# Side-chain substitutions in a minibinder against an AraC/XylS-type domain

The target was an HTH araC/xylS-type domain-containing protein from Formimonas warabiya.

Target sequence: MLNEQEPEVTAKIYPAQFGQLMKDENQDTGKVTMVNRVQAAVKFSNPSMRENIDQAMRFMEQNYPKDIKLGDVARQIYYSPCYFSRVFKELRGCSFRQYLTEIRMAQARRLLLHSDLHISEIAQRVGYHDVHYFINVFKQWEGCTPRGYRKTQRHRKI

Starting sequence of the 87-residue binder: SNMTLKEIRQFLLDTADQIAPYIDDKEMKELKKKIKEKDLSEYSLKDLYKVVNIIRKLLQKLKNAKSKFEKEGIAQTLFNVLSIVAE

Predicted structure:
């Protein structure tokens, strides 16, 4: 019933500077107070909008196999989901979801070319629990199936 | 400067109203509901006063901000601060 991974995700959200803030403000080991969280939100709100979006992109690049939601990414940079969605699209020219798909497809292509993993294993590694859905997304993105991509691209000379 | 819990709650709601122009209407409605429902007595008054002071400084920065993006950024910080308090 209660085996959710939310505390682990929350623990990965905070950078090392947050850990130092906890040491300075709170002697209760491992405990994060409301004031500590407020102070962190203010402290890490100073990076420029570009720096914040770059940080969000790095988080996505590091976590793309997981079921990350818009709100998970927005929380990394202390933005509301709606504000993040708007700023991301403005600066990057595509939605958060489109960018996540781009990352996953790039990694899928790499695995198709450099491994003999079954298509179902590649789907799982890049963040798709349903291999049939992955195949459909890959076809829409690449214009061919994952198996066809592997066969064709492995025989390319240039 | 010794605010009661009722006065602190009203200050949080007033802050939400001040940033509302920069925040999505649905997100703001949800935040204000959480502020109204939160049992603030779970926090020490010392901690609540620290947050009130932080919010006052941010509101002053919002008032002095020159560009739309700067205002939106400060409003997002305030939204997050209020959200943390109301969790």
């Amino acid at each position: 019933m209660l085996n959710e991974q939310e505390p682990e995700v929350t623990a990965k959200i905070y950078p090392a500077q947050f850990g130092q803030l906890m040491k300075d403000e709170n002697q209760d080991t491992g405990k994060v107070t409301m004031v500590n969280r407020v102070q962190a939100a203010v402290k890490f709100s100073n990076p420029s909008m570009r720096e914040n979006i770059d940080q969000a992109m790095r988080f996505m690049e590091q976590n793309y196999p997981k079921d990350i939601k818009l709100g998970d990414v927005a929380r990394q940079i202390y933005y509301s989901p709606c504000y993040f969605s708007r700023v991301f699209k403005e600066l990057r020219g595509c939605s958060f979801r489109q960018y996540l798909t781009e990352i996953r497809m790039a990694q899928a292509r790499r695995l198709l070319l450099h491994s003999d993993l079954h298509i179902s294993e590649i789907a799982q590694r890049v963040g798709y629990h349903d291999v049939h859905y992955f195949i459909n997304v890959f076809k829409q993105w690449e214009g061919c199936t994952p198996r066809g991509y592997r066969k064709t691209q492995r025989h390319r000379k240039i | 400067s010794n605010m009661t819990l009722k006065e602190i709650r009203q200050f949080l709601l007033d802050t939400a109203d001040q940033i509302a122009p920069y925040i999505d209407d649905k997100e703001m409605k949800e935040l204000k509901k959480k502020i109204k429902e939160k049992d603030l007595s779970e926090y020490s008054l010392k901690d609540l006063y620290k947050v009130v002071n932080i919010i006052r400084k941010l509101l002053q920065k919002l008032k002095n901000a020159k560009s739309k993006f700067e205002k939106e950024g400060i409003a997002q910080t305030l939204f997050n601060v209020l959200s943390i308090v109301a969790e």

The site was largely helical. On the target, it included a mostly nonpolar stretch (Met34, Val35, Arg37, Val38 and Val42), a loop (Tyr78, Tyr79 and Ser80) and the helix after it (Cys82, Tyr83 and Arg86). All structures and binding outcomes described here were computed rather than measured. Each design was made from the running best and compared with it, and every substitution refers to the binder.

## 1. p.Asp47Trp

Asp47, in binder helix 3, lay against target Val35. With p.Asp47Trp, predicted affinity decreased sharply. No reliable binding pose emerged, perhaps because the large indole ring could not fit where a short carboxylate had been. The starting design remained the running best.

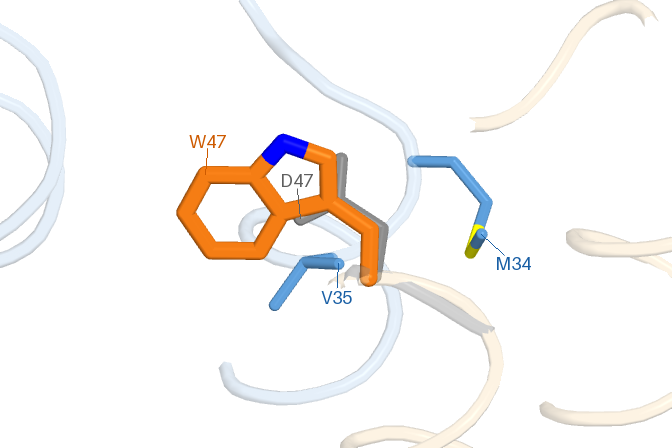
p.Asp47Trp laid onto the earlier pose near target Met34 and Val35, with the old side chain gray, the new one orange and target residues blue. Throughout, dashed lines are the polar contacts of just the one model drawn; the text goes by what most predictions agree on, which may be fewer bonds.

## 2. p.Phe79Val and p.Ile84Leu

Both positions were in helix 4, where Phe79 rested on target Ser80 and Ile84 on target Arg37 and Val38. Predicted affinity was compromised, and the pair was dropped. The model could not place the binder with confidence. Removing the aromatic ring or moving the branch point of residue 84 might each have loosened the packing.

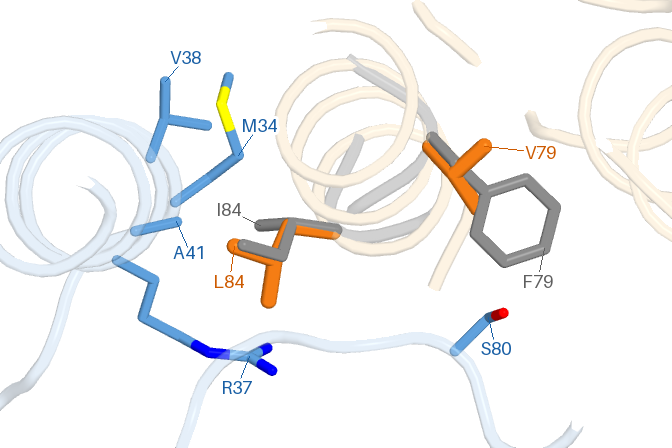
p.Phe79Val and p.Ile84Leu laid onto the earlier pose, with target Arg37, Val38 and Ser80.

## 3. p.Phe69Met and p.Glu87Lys

Phe69, in helix 4, contacted target Met49, while the C-terminal Glu87 formed a salt bridge with target Arg37. Together, the substitutions were a predicted loss for binding and were not kept. The pose became uncertain. Placing a positive lysine near an arginine was a plausible cause, although a contribution from Met69 could not be excluded.

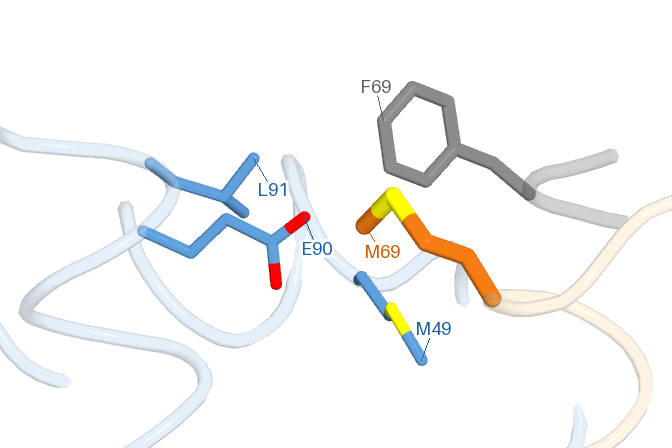
p.Phe69Met with target Met49, Glu90 and Leu91.

## 4. p.Phe69Val and p.Thr77Val

Phe69 lay against target Met49, and Thr77, further along helix 4, against target Val42 and Ser45. The pair was predicted to be favorable for binding and became the running best.

Val69 only grazed Met49, Val77 kept the Val42 contact alone, and binder Asn80 lost touch with target Tyr78. These reduced contacts did not explain the gain, although they suggested that a large ring at position 69 was dispensable.

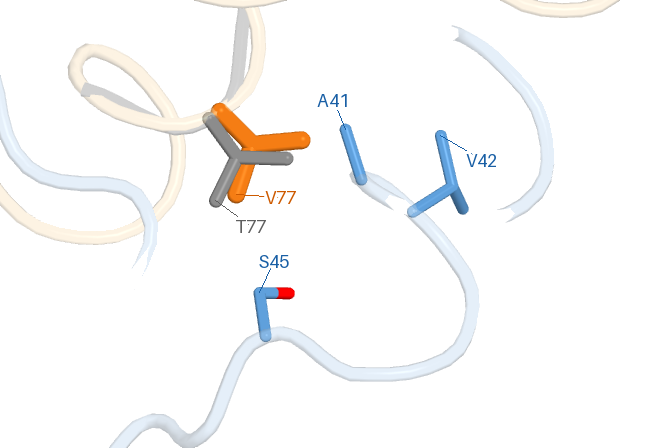
p.Thr77Val with target Ala41, Val42 and Ser45.

## 5. p.Asp47Glu and p.Glu87Arg

Asp47 contacted target Val35, and Glu87 now formed salt bridges with both target Lys12 and Arg37. According to the model, these substitutions likely diminished binding severely, and they were discarded. No dependable pose remained. Arg87 would have exchanged attraction for repulsion beside two basic residues, while Glu47 kept its charge but may have been too long.

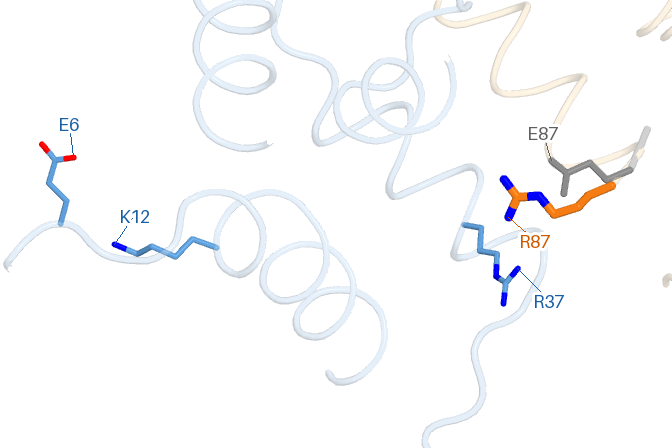
p.Glu87Arg with target Glu6, Lys12 and Arg37.

## 6. p.Ile23Met and p.Ile54Tyr

Ile23, in a binder loop, had no consistent target contact, and Ile54, in helix 3, packed against target Val38. The variant's predicted affinity increased, making it the running best.

Tyr54 spanned target Val38, Gln39 and Val42, whereas Met23 merely brushed Ser80. Binder Gln76 gained packing with target Tyr79, and binder Asn80 now met target Tyr78 and hydrogen-bonded to its backbone, although Val77 lost Val42. The broad tyrosine ring plausibly covered the valine-rich surface better, but its effect was not isolated.

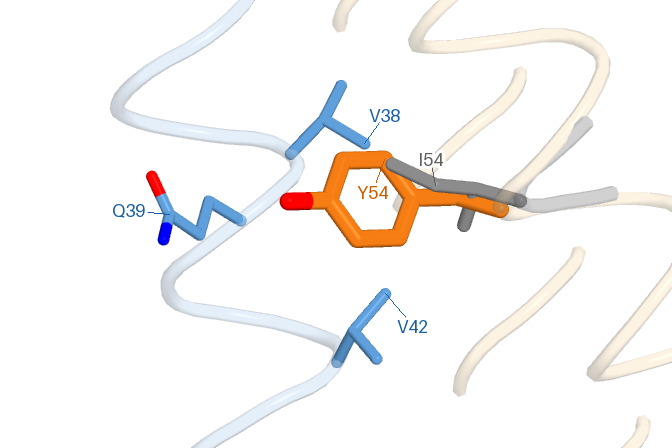
p.Ile54Tyr with target Val38, Gln39 and Val42.

## 7. p.Asn80Ala

Asn80, in helix 4, packed against target Tyr78 and hydrogen-bonded to its backbone. Predicted affinity improved with p.Asn80Ala, which was carried forward.

Ala80 retained the packing without the hydrogen bond. Alanine favors helices more than asparagine does and is cheaper to remove from water, so a small nonpolar side chain may have been worth more here than the polar contact.

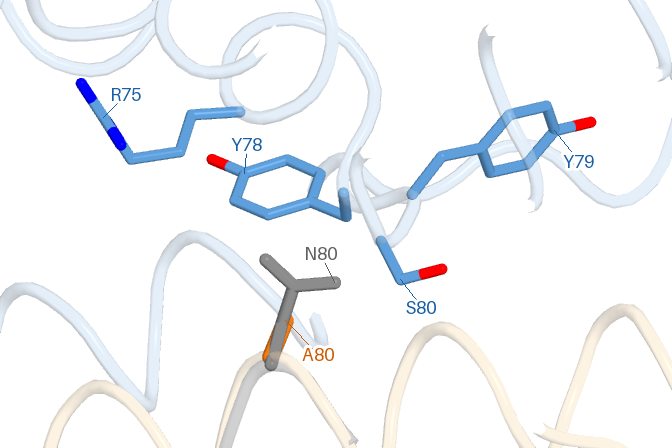
p.Asn80Ala with target Arg75, Tyr78, Tyr79 and Ser80.

## 8. p.Glu27Leu and p.Tyr54Trp

Glu27, in helix 2, hydrogen-bonded to target Ser80 and the backbone of Cys82, against which it also packed. Tyr54 covered target Val38, Gln39 and Val42. The pair was a large predicted loss for binding and was not retained.

The pose shifted, and Leu27 had no stable contact, while Trp54 added target Val35 to its neighbors. Binder Val69 and Gly73 gained backbone hydrogen bonds to target Tyr83, but binder Asp24 left Cys82 and Phe79 left Ser80. Loss of the polar anchor, the bulk of tryptophan, or both may have displaced the binder.

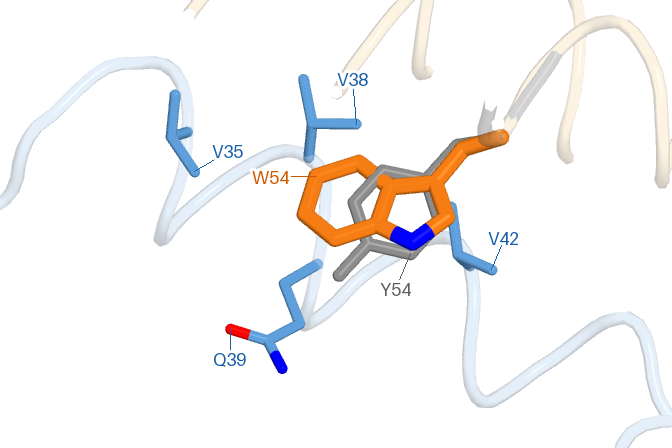
p.Tyr54Trp with target Val35, Val38, Gln39 and Val42, the old binder laid onto the new pose.

## 9. p.Glu27His

Glu27 engaged target Ser80 and Cys82 through hydrogen bonds and packing. p.Glu27His was predicted to be strongly unfavorable for binding and was dropped. The binder had no well-defined placement. A carboxylate suits the start of a helix, where backbone NH groups lack partners, and histidine, like leucine, probably could not reproduce that interaction.

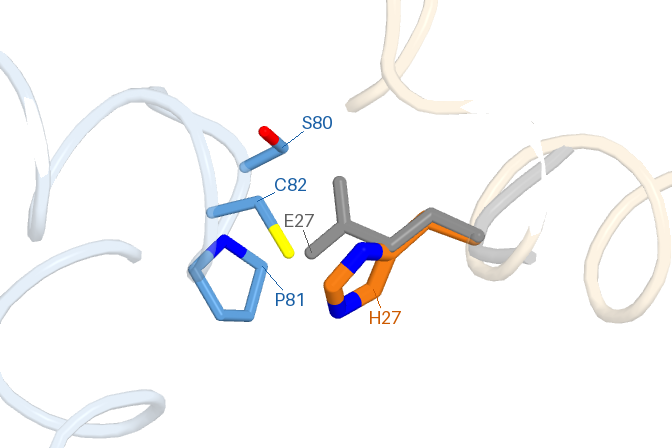
p.Glu27His laid onto the earlier pose, with target Ser80, Pro81 and Cys82.

## 10. p.Glu27Leu and p.Asp47Leu

These substitutions replaced two acidic residues, Glu27 beside target Ser80 and Cys82, and Asp47 beside target Val35. In the model, they likely diminished binding by a wide margin, leaving the running best unchanged. No trustworthy pose was obtained. Leucine could not supply the hydrogen bonds of Glu27, which may have sufficed to explain the result, so the role of Leu47 remained unclear.

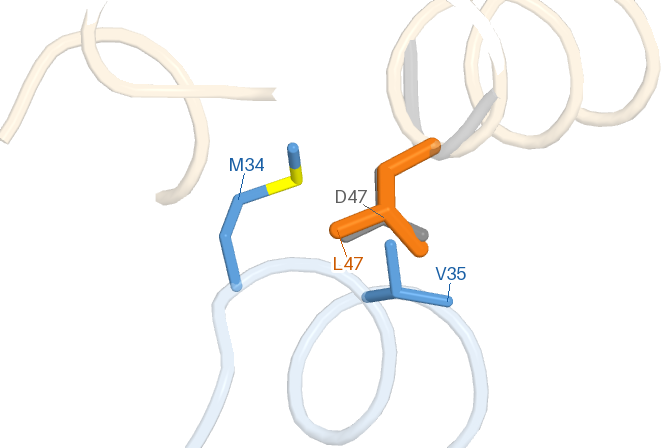
p.Asp47Leu laid onto the earlier pose, with target Met34 and Val35.

## 11. p.Val77Thr

Val77 now rested against target Ser45, and this substitution restored the starting residue. Predicted affinity was essentially maintained, and the running best kept valine.

Thr77 preserved the packing and added a hydrogen bond to Ser45, whose benefit may have been offset by the cost of desolvating a hydroxyl. The similar results hinted that Val69 mattered more in design 4, although the background had since changed.

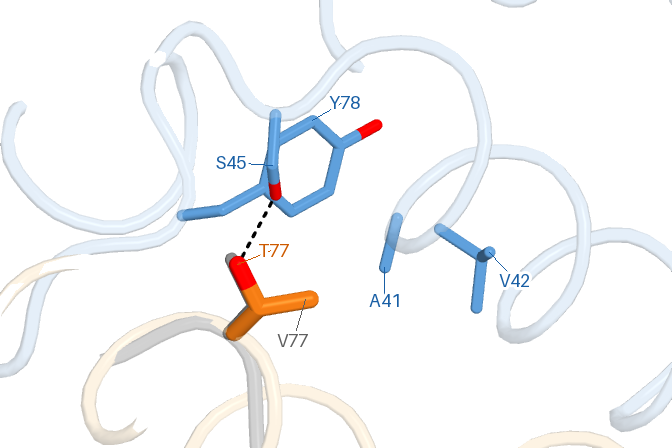
p.Val77Thr with target Ala41, Val42, Ser45 and Tyr78.

## 12. p.Leu48Met and p.Glu72Phe

Leu48, in helix 3, made marginal contact with target Met34. Glu72, in helix 4, packed against and hydrogen-bonded to target Tyr83 and formed a salt bridge with Arg86. Predicted affinity was severely compromised, and neither substitution was kept.

Met48 made no lasting contact, and Phe72 retained only the packing with Tyr83. Binder Gln76 also lost a hydrogen bond to target Ser80, and binder Val85 lost target Met34. Aromatic packing apparently could not replace the polar network, though Met48 may have contributed.

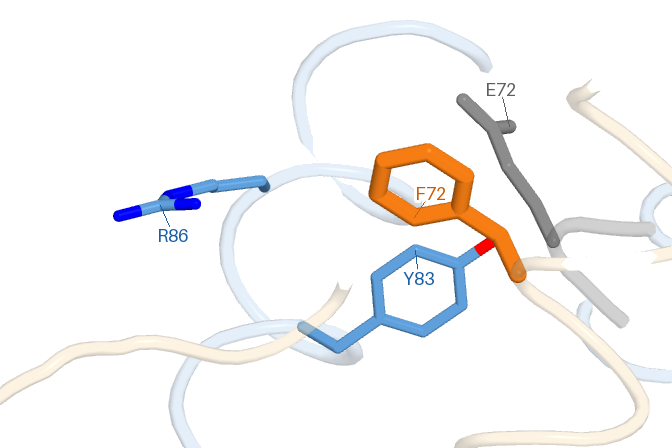
p.Glu72Phe with target Tyr83 and Arg86.

## 13. p.Glu72Lys

Glu72 linked the binder to target Tyr83 and Arg86. On its own, p.Glu72Lys was a major predicted loss for binding and was set aside. The model found no convincing pose. Lysine would have placed a positive charge beside Arg86 and, like phenylalanine, could not accept a hydrogen bond, suggesting a need for the carboxylate.

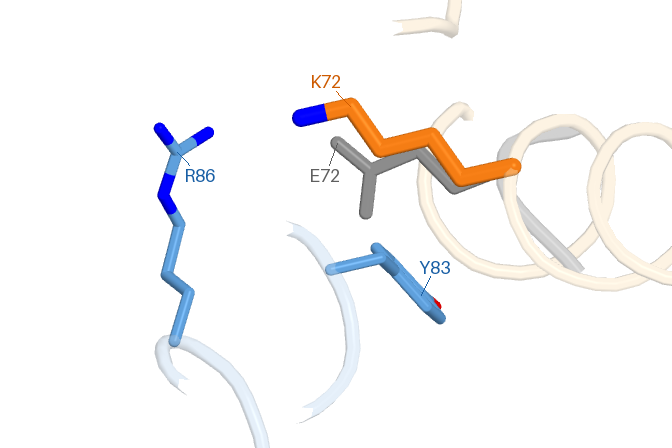
p.Glu72Lys with target Tyr83 and Arg86.

## 14. p.Met23Ser and p.Gln76Ser

Met23 lightly touched target Ser80. Gln76, in helix 4, packed against target Tyr79 and Tyr83 and hydrogen-bonded to both the side chain and backbone of Ser80. The pair was predicted to be highly unfavorable for binding and was not adopted. The pose was unresolved. Ser76 was probably too short to reach all these partners, although its effect could not be separated from that of Ser23.

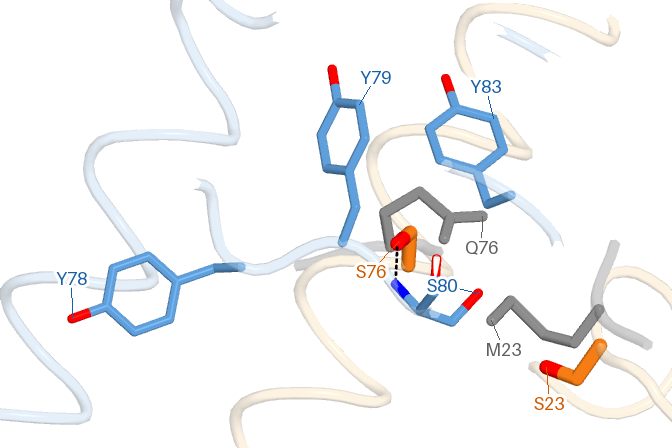
p.Met23Ser and p.Gln76Ser with target Tyr78, Tyr79, Ser80 and Tyr83.

## 15. p.Met23Leu and p.Tyr43Phe

Both positions lay in binder loops, Met23 just within reach of target Ser80 and Tyr43 against target Met34. According to the model, the pair likely had little effect on binding, and the running best stood.

Phe43 still contacted Met34, Leu23 had no persistent partner, and binder Val77 lost target Ser45. The ring at position 43 thus seemed sufficient without its hydroxyl. The apparent tolerance for leucine at 23 also pointed toward Tyr54 as the likelier contributor in design 6.

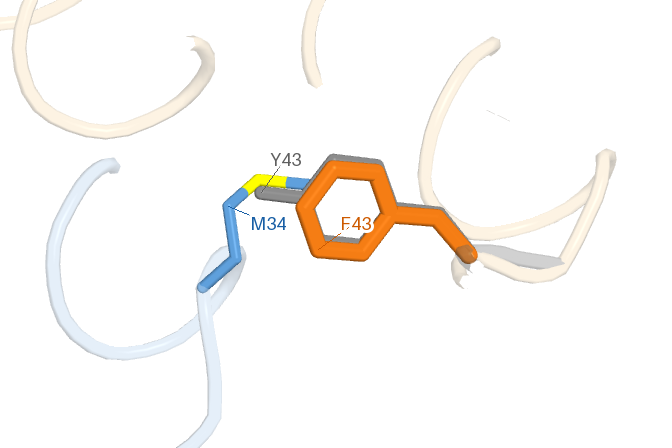
p.Tyr43Phe with target Met34.

## 16. p.Gln76Trp

Gln76 contacted target Tyr79 and Tyr83 while hydrogen-bonding to Ser80. With p.Gln76Trp, predicted affinity decreased markedly, and glutamine was retained. No credible pose was found. Alongside the serine variant, this suggested that the position needed the reach of glutamine and an amide able to both donate and accept hydrogen bonds.

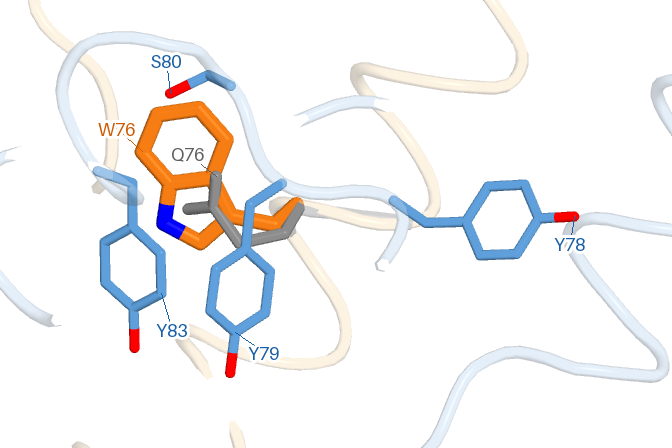
p.Gln76Trp laid onto the earlier pose, with target Tyr78, Tyr79, Ser80 and Tyr83.

## 17. p.Val69Phe and p.Ile84Arg

Val69 scarcely contacted target Met49, whereas Ile84 packed against target Met34, Arg37 and Val38. Predicted affinity was heavily compromised, and both substitutions were discarded. The binder could not be positioned reliably. Arg84 would have brought a positive charge into nonpolar packing beside Arg37, while the return of Phe69 may have undone an earlier gain.

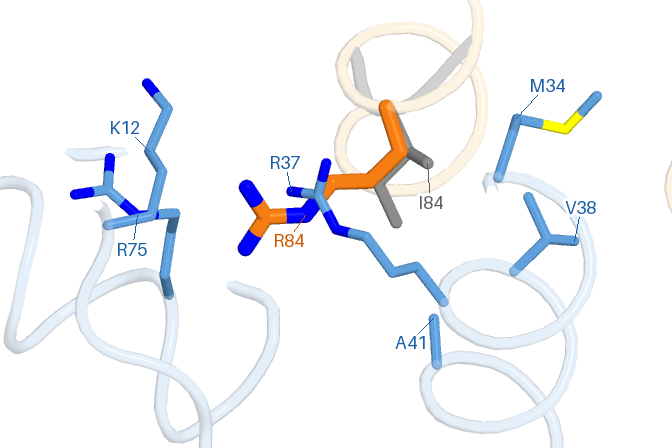
p.Ile84Arg laid onto the earlier pose, with target Met34, Arg37 and Val38.

## 18. p.Ala80Glu and p.Glu87Met

Ala80 sat against target Tyr78, and Glu87 formed a salt bridge with target Arg37. The pair was a large predicted loss for binding and was not carried forward. The pose was again indeterminate. Glu80 may have crowded a charge against the tyrosine, and Met87 could not maintain the side-chain salt bridge, so either could have been responsible.

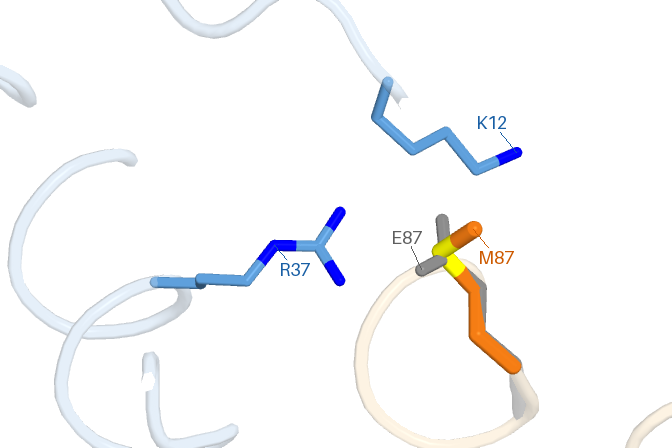
p.Glu87Met laid onto the earlier pose, with target Lys12 and Arg37.

## The resulting binder

The best overall was design 7, which carried p.Ile23Met, p.Ile54Tyr, p.Phe69Val, p.Thr77Val and p.Asn80Ala. It was predicted to bind far better than the starting design, with a confidently modelled interface.

Final sequence: SNMTLKEIRQFLLDTADQIAPYMDDKEMKELKKKIKEKDLSEYSLKDLYKVVNYIRKLLQKLKNAKSKVEKEGIAQVLFAVLSIVAE

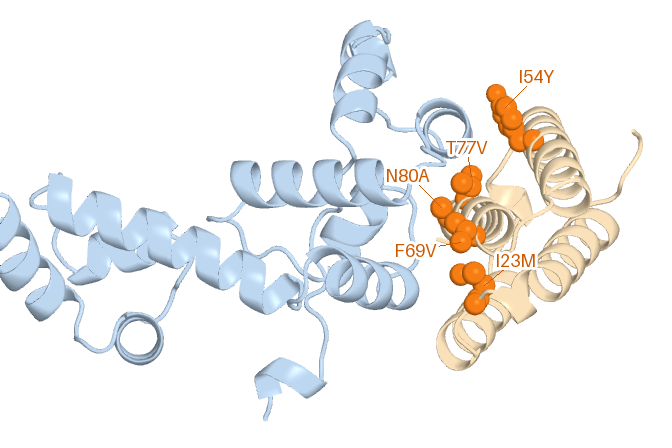
The whole final complex, with the target pale blue, the binder pale orange and side chains that differ from the start as orange spheres.

## What the predictions favored

The predictions favored three polar anchors on the binder: Glu27 at target Ser80 and Cys82, Glu72 at target Tyr83 and Arg86, and Gln76 at target Tyr79, Ser80 and Tyr83. A single substitution at each caused a large predicted loss. An acidic residue 87 facing target Arg37 also appeared preferable, although it was never changed alone.

Over target Met34, Val38 and Val42, the predictions favored nonpolar and aromatic coverage, supplied by binder Tyr43, Val51, Tyr54, Val81, Ile84 and Val85. Small side chains suited other positions, with alanine at 80 against target Tyr78, aspartate at 47 against target Val35 and, less certainly, valine at 69. Position 77 accepted valine or threonine, and position 43 appeared to accept phenylalanine.

The changes to avoid were removal of the polar anchors, tryptophan at 47 or 76, and positive charge facing target Arg86 or, probably, Arg37. Additional contacts alone did not ensure better predicted binding.